Client: The target is the transcriptional regulator MraZ: MFSGAFRPKVDAKGRLAIPKQYRDQLDRGAVISIGPETVLTIYPKTEWDNLRDVLRSPLTATPEQRELSRAMSALAVPCEFDAQGRVTLSHEQRRLAGIEPESTTVVIGNQTVVEIWAEARWDSYSAGAFSNFTDNVNKVTRSI

The starting nanobody, numbered sequentially along its chain, is: EVQLVESGGGLVQAGGSLRLSCVASGITISNDVLAWYRQPPGNERDWVATIVDELKVYADSVKGRFTVSRDNAKNTLYLQMNSLEPEDTATYYCWDQDEFIWGQGTLVTVSS

Here is the predicted structure of the unmutated complex.
Amino acid sequence: MFSGAFRPKVDAKGRLAIPKQYRDQLDRGAVISIGPETVLTIYPKTEWDNLRDVLRSPLTATPEQRELSRAMSALAVPCEFDAQGRVTLSHEQRRLAGIEPESTTVVIGNQTVVEIWAEARWDSYSAGAFSNFTDNVNKVTRSI
Amino acid sequence: EVQLVESGGGLVQAGGSLRLSCVASGITISNDVLAWYRQPPGNERDWVATIVDELKVYADSVKGRFTVSRDNAKNTLYLQMNSLEPEDTATYYCWDQDEFIWGQGTLVTVSS
Repeated sequence: MFSGAFRPKVDAKGRLAIPKQYRDQLDRGAVISIGPETVLTIYPKTEWDNLRDVLRSPLTATPEQRELSRAMSALAVPCEFDAQGRVTLSHEQRRLAGIEPESTTVVIGNQTVVEIWAEARWDSYSAGAFSNFTDNVNKVTRSI
Repeated sequence: EVQLVESGGGLVQAGGSLRLSCVASGITISNDVLAWYRQPPGNERDWVATIVDELKVYADSVKGRFTVSRDNAKNTLYLQMNSLEPEDTATYYCWDQDEFIWGQGTLVTVSS
């Protein structure tokens, strides 16, 4: 279970420190890819398997889901930590996520996954999400 | 046991060609997402190519020179490397994204 938010810098080589409390839950393997809506996401193996099963189901997957699965798979890199607890983001991943060299990111635990945001994108997104909080809670609670 | 075994590396002169193989055992790779990575001496591992169904994607540095393919009947992933350059010198690894497993690597040395 991943929770909290951190603001590390990415270095000139695209390496980004991931908090130890997250890394301890990723020791059985993980990948970094884009999530739905182009947010860079660290998927533990179990969550990657679940997502693949949903998006590539021969019985239920739509053409849009299969297309998303291909894009996420093509952009996925192994999530491996160096001796300093850093992952390397690919150039294409950084380009899609709007992450500039040596910039600040926001690393967020989202329950089953870890999200990596360009700081400006997170600040813009979170301003809207927090201002709409009551409406979103009402919509979500009605659907469960 | 589930494993991936690379072969086909060796010493080649610049401008030459090599074909790498990655044979899977203990699993069937026909529907898996598969990739080639390489690690130059003293450097970090770099992405080379990925195959997803019929989609093949390549790093800019190898585009037009390298071709990834798979032969499902032989349970084997291939990397055809043409017009090799000294900068292509590295240990090449295959990776199965569905199983989260790596091969042990095969060394390619390109001399000028």

Consultant: All structures here are modelled, so every binding effect drawn from them is a prediction rather than a measurement.

Client: In which direction does D53E, in the binder's CDR2, shift affinity?

Consultant: Neither; predicted affinity is about unchanged. D53 forms salt bridges with the target's R56 and R70, while the longer glutamate keeps only the one to R70. Binder D98 also stops packing against target R52. Retaining the negative charge may be enough, but the starting design remains the running best.

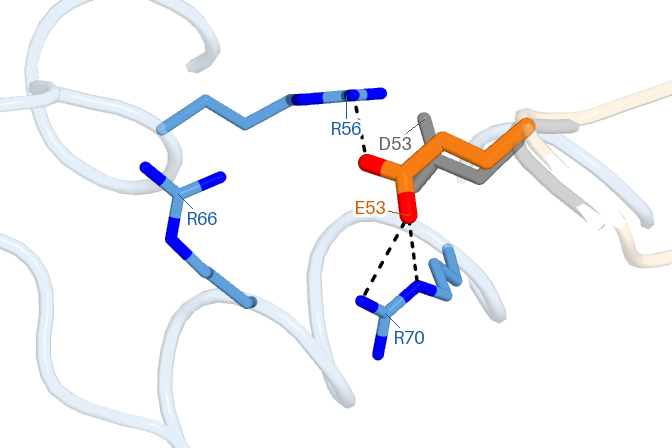
D53E beside target R56, R66 and R70, with the old side chain gray, the new one orange and target residues blue. Each close-up shows one of several predicted models, with close polar atoms joined by dashes; the text goes by what most predictions agree on, which may be fewer bonds.

Client: Would you keep or drop a design with L55F in CDR2 and Q97G in CDR3?

Consultant: Drop it; predicted binding suffers. Position 55 goes from grazing target A74 to resting against R70. Q97 lies against the target's W48 and S73 and hydrogen-bonds to both the side chain and backbone of S73, whereas glycine offers only a backbone bond to W48. Losing the glutamine plausibly outweighs the new contacts, though the two replacements are not separated.

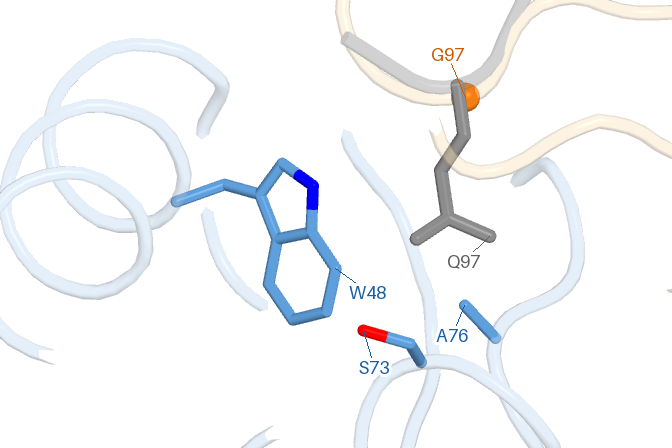
Q97G with target W48, S73 and A76.

Client: What does L55V do to the strength of the complex?

Consultant: Nothing notable in the prediction. Leucine only brushes target A74, and valine only brushes R70, so this position seems peripheral. Binder W102 gains packing against target E80, but the running best stays as it is.

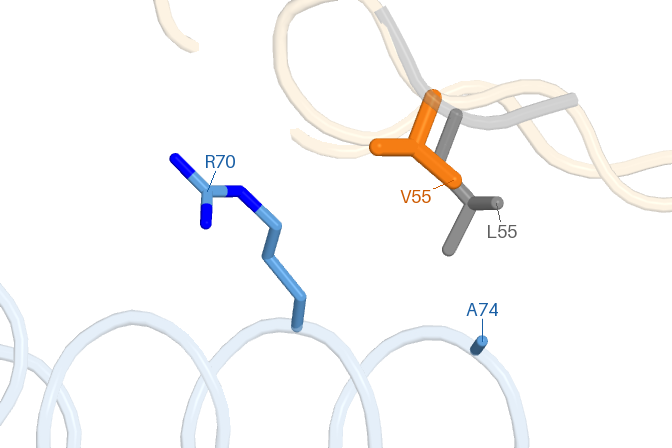
L55V with target R70 and A74.

Client: Is T50F in CDR2 with D98L in CDR3 a gain or a loss?

Consultant: Seemingly a large loss, with no reliable binding pose predicted. T50 sits just within reach of target A74, while D98 makes a salt bridge with target R52 and a backbone hydrogen bond to K45. Leucine cannot pair with an arginine's charge, and phenylalanine adds bulk, but without a pose either explanation is tentative.

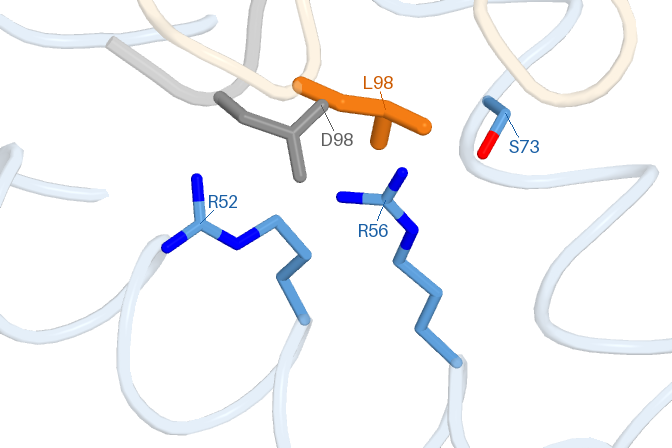
D98L with target R52, R56 and S73.

Client: Is it correct that F100Y, in CDR3, outperforms the running best?

Consultant: No, it is predicted to underperform. F100 nestles against the target's G29, A30, V31, K45 and W48. Tyrosine adds a hydrogen bond to the A30 backbone and reaches P78, but loses W48. I infer that this largely nonpolar patch values the tryptophan contact above an extra polar bond.

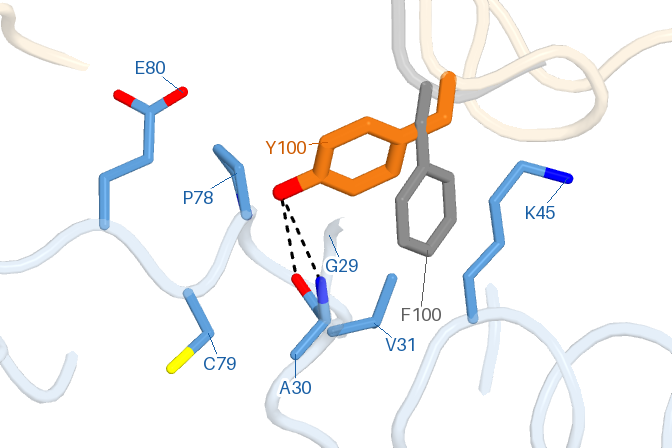
F100Y with target G29, A30, V31, K45 and P78.

Client: Do T50I and L55K, both in CDR2, cost us anything?

Consultant: Yes, predicted binding is lost. Both original residues skim target A74. Isoleucine now skims S73 as well, and lysine holds no lasting contact. A positive charge near the target's R70 might be unwelcome, but such faint contacts do not really explain the result.

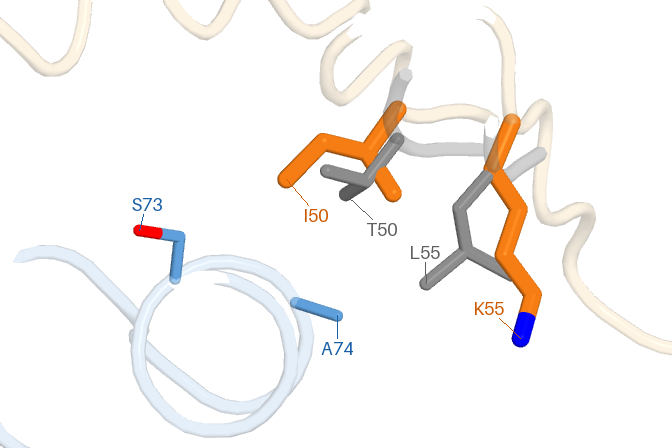
T50I and L55K with target S73 and A74.

Client: Which way does F100M move affinity?

Consultant: Upward; predicted affinity rises, and this becomes the running best. Methionine covers the same target residues as phenylalanine: G29, A30, V31, K45 and W48. Elsewhere, binder W102 gains packing on target E80, and binder Q97 loses a hydrogen bond to S73. The contacts alone do not explain the gain, though a flexible nonpolar chain may fit the patch more comfortably than a rigid ring.

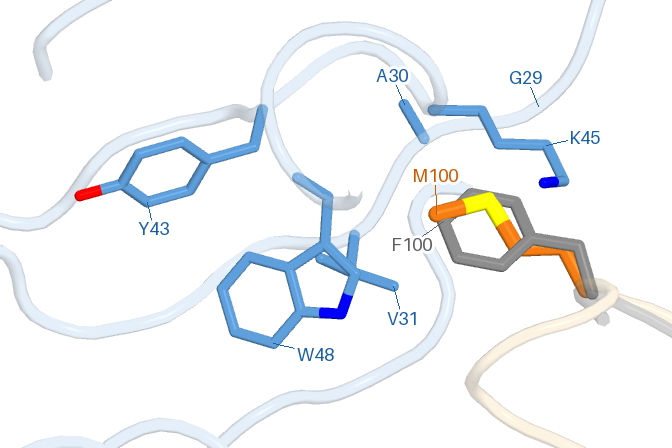
F100M with target G29, A30, V31, K45 and W48.

Client: With M100 carried forward, would you keep V33R in CDR1 plus V57T in CDR2?

Consultant: Drop the pair; predicted binding suffers badly. V33 rests on target S73, whereas arginine reaches W48, R52 and R56, placing its positive charge beside two target arginines. The salt bridges from binder E44 to target R15 and binder D53 to target R70 also vanish. Position 57 hardly meets target A74 with either residue, so repulsion at 33 is the likelier cause.

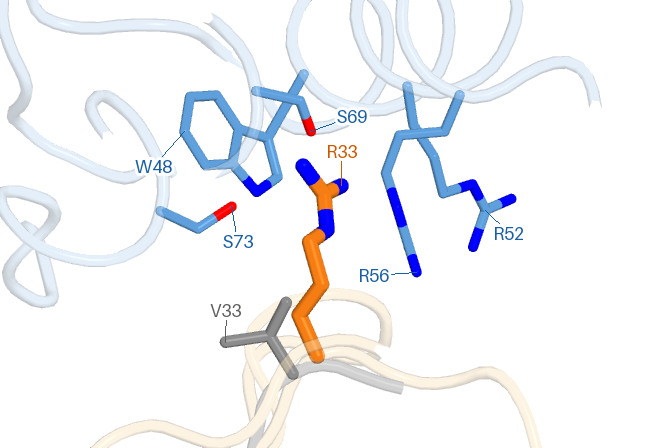
V33R with target W48, R52, R56, S69 and S73.

Client: What do E99F and M100A, in CDR3, do to the complex?

Consultant: They are predicted to weaken it greatly, leaving no trustworthy pose. E99 has only a glancing contact with target K45, but M100 covers the patch around V31 and W48. Alanine is probably too small to fill that space, although the new ring at 99 may share the blame.

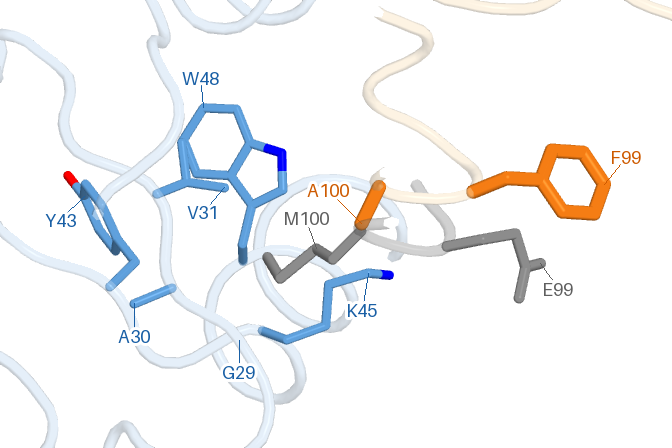
M100A and E99F with target G29, A30, V31, K45 and W48.

Client: In your view, is T50F with V52Y, in CDR2, a gain or a loss?

Consultant: A loss, by the prediction. F50 presses on target S73 and A74, which threonine only grazes. Y52 keeps valine's contacts with target R70 and S73, adding R56 and a hydrogen bond to S69. However, binder W95 loses target V31, and binder Q97 stops packing on W48 and S73. The two rings may gain their contacts at the expense of CDR3's fit.

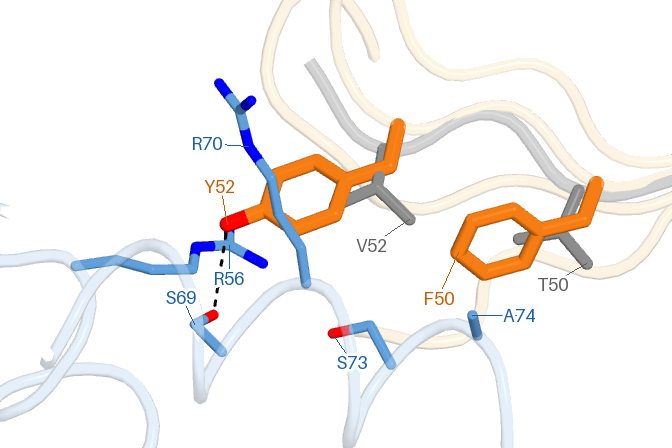
V52Y and T50F with target R56, S69, R70, S73 and A74.

Client: Would I be correct that T50D with V57I beats the running best?

Consultant: No, it falls far short in the prediction. Both positions remain at the fringe of target A74, and 50 loses its light touch on S73. Three binder residues give up packing: V52 on target S73, W95 on V31 and Q97 on W48. Binder E44 also ends up near the like-charged target D82. An aspartate with no charge partner may unsettle the interface, though its effect is not isolated.

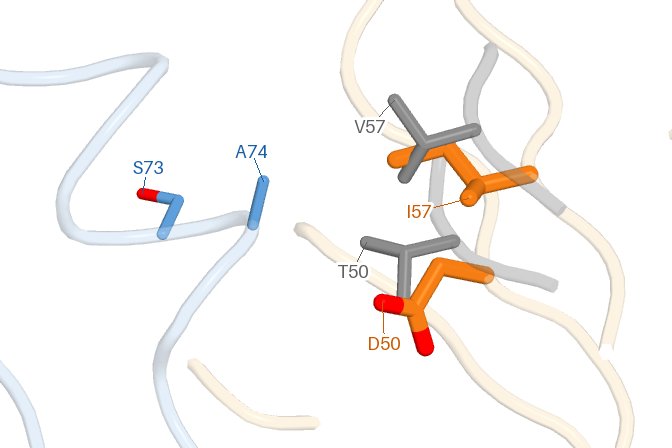
T50D and V57I with target S73 and A74.

Client: Is there a cost to T50W together with W95M, in CDR3?

Consultant: Yes, a heavy predicted cost, and no convincing pose emerges. W95 spans the target's V31 and P78, a nonpolar surface that methionine may cover poorly. Tryptophan at 50 could also crowd target S73 and A74, which threonine scarcely meets. Either or both could be responsible.

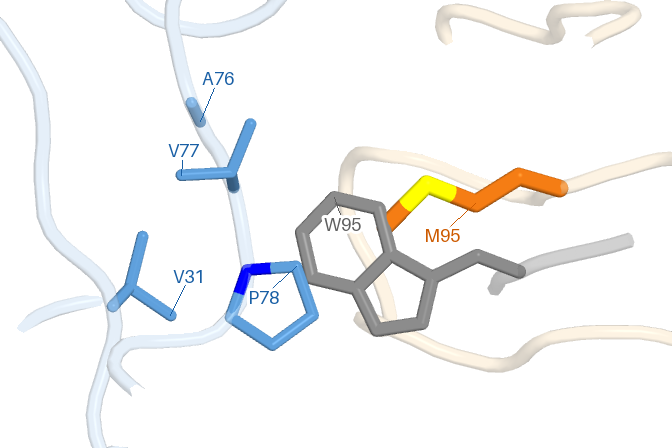
W95M with target V31, A76, V77 and P78.

Client: In which direction do V33P and E99L shift affinity?

Consultant: Upward in the prediction, making this the running best. Proline keeps valine's contact with target S73 and adds R56, and binder Q97 regains its hydrogen bond to S73. Leucine at 99 only brushes target K45, as glutamate does. Proline may steady CDR1 while packing against the arginine without repelling it, but the credit belongs to the pair.

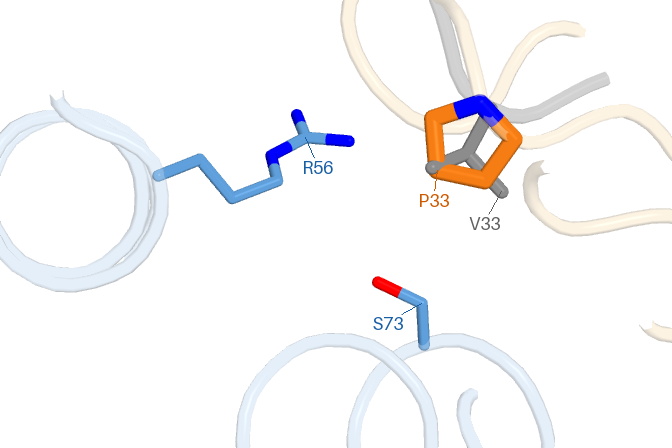
V33P with target R56 and S73.

Client: From that design, would you keep or drop the reversions P33V and M100F?

Consultant: Drop them; predicted binding suffers. Valine retains target S73 but loses R56, and phenylalanine meets the same target patch as methionine. Binder V57 gains packing on target A74, which does not compensate. Since L99 stays in place, it cannot sustain the advantage alone; P33, M100 or both matter.

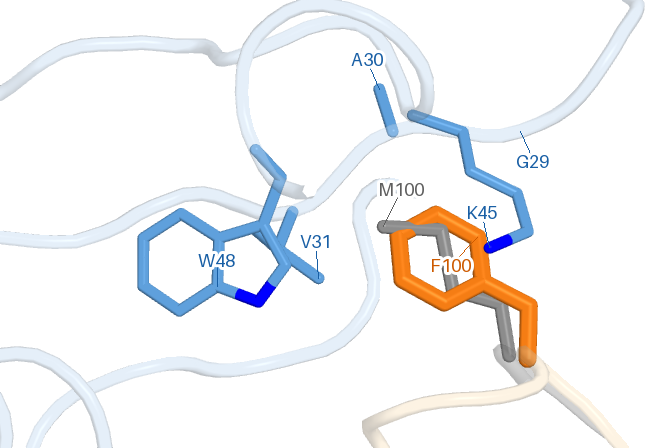
M100F with target G29, A30, V31, K45 and W48.

Client: What does D53E do to the complex now that P33, L99 and M100 are in place?

Consultant: Again, nothing notable is predicted. Either acid forms a salt bridge with target R70, and binder N31 picks up a backbone hydrogen bond to target R56. Chain length seems to matter little here, and the running best keeps D53.

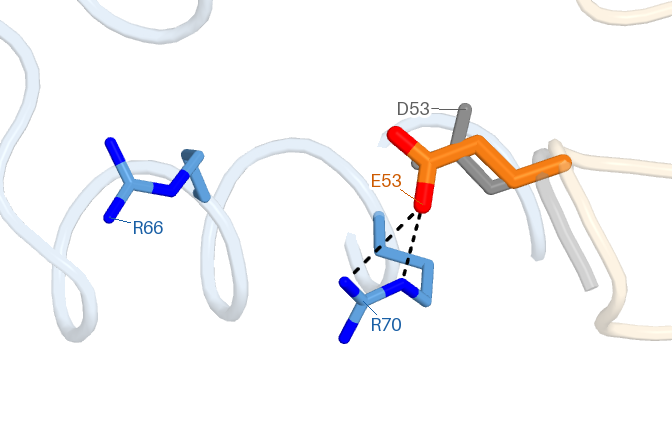
D53E with target R66 and R70.

Client: Is D53Q combined with D98Y a gain or a loss?

Consultant: Seemingly a large loss in predicted binding. Q53 has a hydrogen bond to target R70 in place of the salt bridge. Y98 keeps the backbone bond to target K45, lies against R52 and R56 and hydrogen-bonds to R56, but forfeits aspartate's salt bridges to both arginines. Neutral contacts appear to be poor substitutes for charge pairing on this basic surface, though I cannot say which acid matters more.

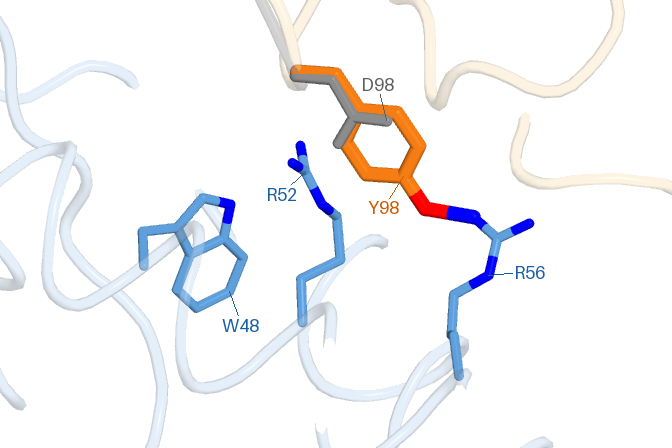
D98Y with target W48, R52 and R56.

Client: Is it correct to say that V52Q outperforms the running best?

Consultant: No, it is predicted to do far worse. V52 sits against the target's R70, S73 and A74. Glutamine keeps the R70 contact but trades the other packing for hydrogen bonds to S69 and S73, and binder D98 loses its salt bridge to target R52. As this is a single replacement, it suggests that the site prefers a compact nonpolar side chain to a longer polar one.

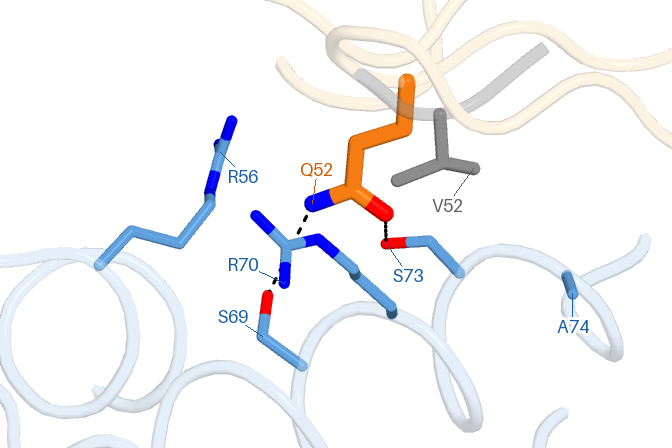
V52Q with target R56, S69, R70, S73 and A74.

Client: Does W95L cost us anything in binding?

Consultant: Yes, a great deal of predicted binding is lost. Leucine keeps target P78 but exchanges V31 for V77, and the nanobody shifts its pose. New contacts form around target A74 and V77, while binder P33 leaves target S73, binder Y37 leaves P78, and the bridge from binder E44 to target R15 breaks. The broad tryptophan ring appears to hold the whole interface in position.

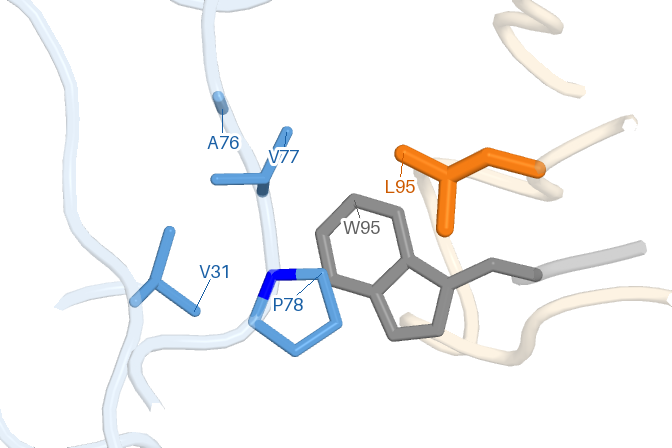
W95L with target V31, A76, V77 and P78.

Client: Which design is best overall?

Consultant: The one carrying V33P, E99L and F100M. It is predicted to bind far better than the start, with moderate confidence in its modelled interface.

Its sequence is: EVQLVESGGGLVQAGGSLRLSCVASGITISNDPLAWYRQPPGNERDWVATIVDELKVYADSVKGRFTVSRDNAKNTLYLQMNSLEPEDTATYYCWDQDLMIWGQGTLVTVSS

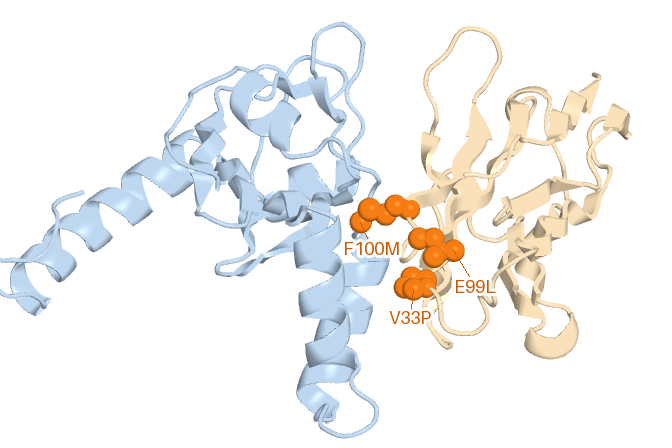
The whole final complex, with the target pale blue, the binder pale orange and side chains that differ from the start as orange spheres.

Client: What does MraZ want from a binder?

Consultant: The predictions favor nonpolar packing alongside acids that face the target's arginines. In the binder, that means tryptophan at 95 across target V31 and P78, methionine at 100 against the patch including V31 and W48, and valine at 52 against R70, S73 and A74. Proline at 33, favored in combination with L99, rests on target R56 and S73, and glutamine at 97 hydrogen-bonds to S73.

For charge pairing, they favor aspartate or glutamate at binder position 53, facing target R70, and aspartate at 98, facing R52 and R56. The binder's framework also takes part, though no design varies it: Y37 and W102 meet target P78, E44 pairs with R15, and R45 pairs with E80.

The predictions disfavor positive charge at 33, neutralizing both acids at 53 and 98, shrinking 95, and longer polar side chains at 52. Every design that replaces T50 also fares worse, although always alongside another replacement. An added hydrogen bond is not expected to pay off when it displaces well-fitted packing or a salt bridge.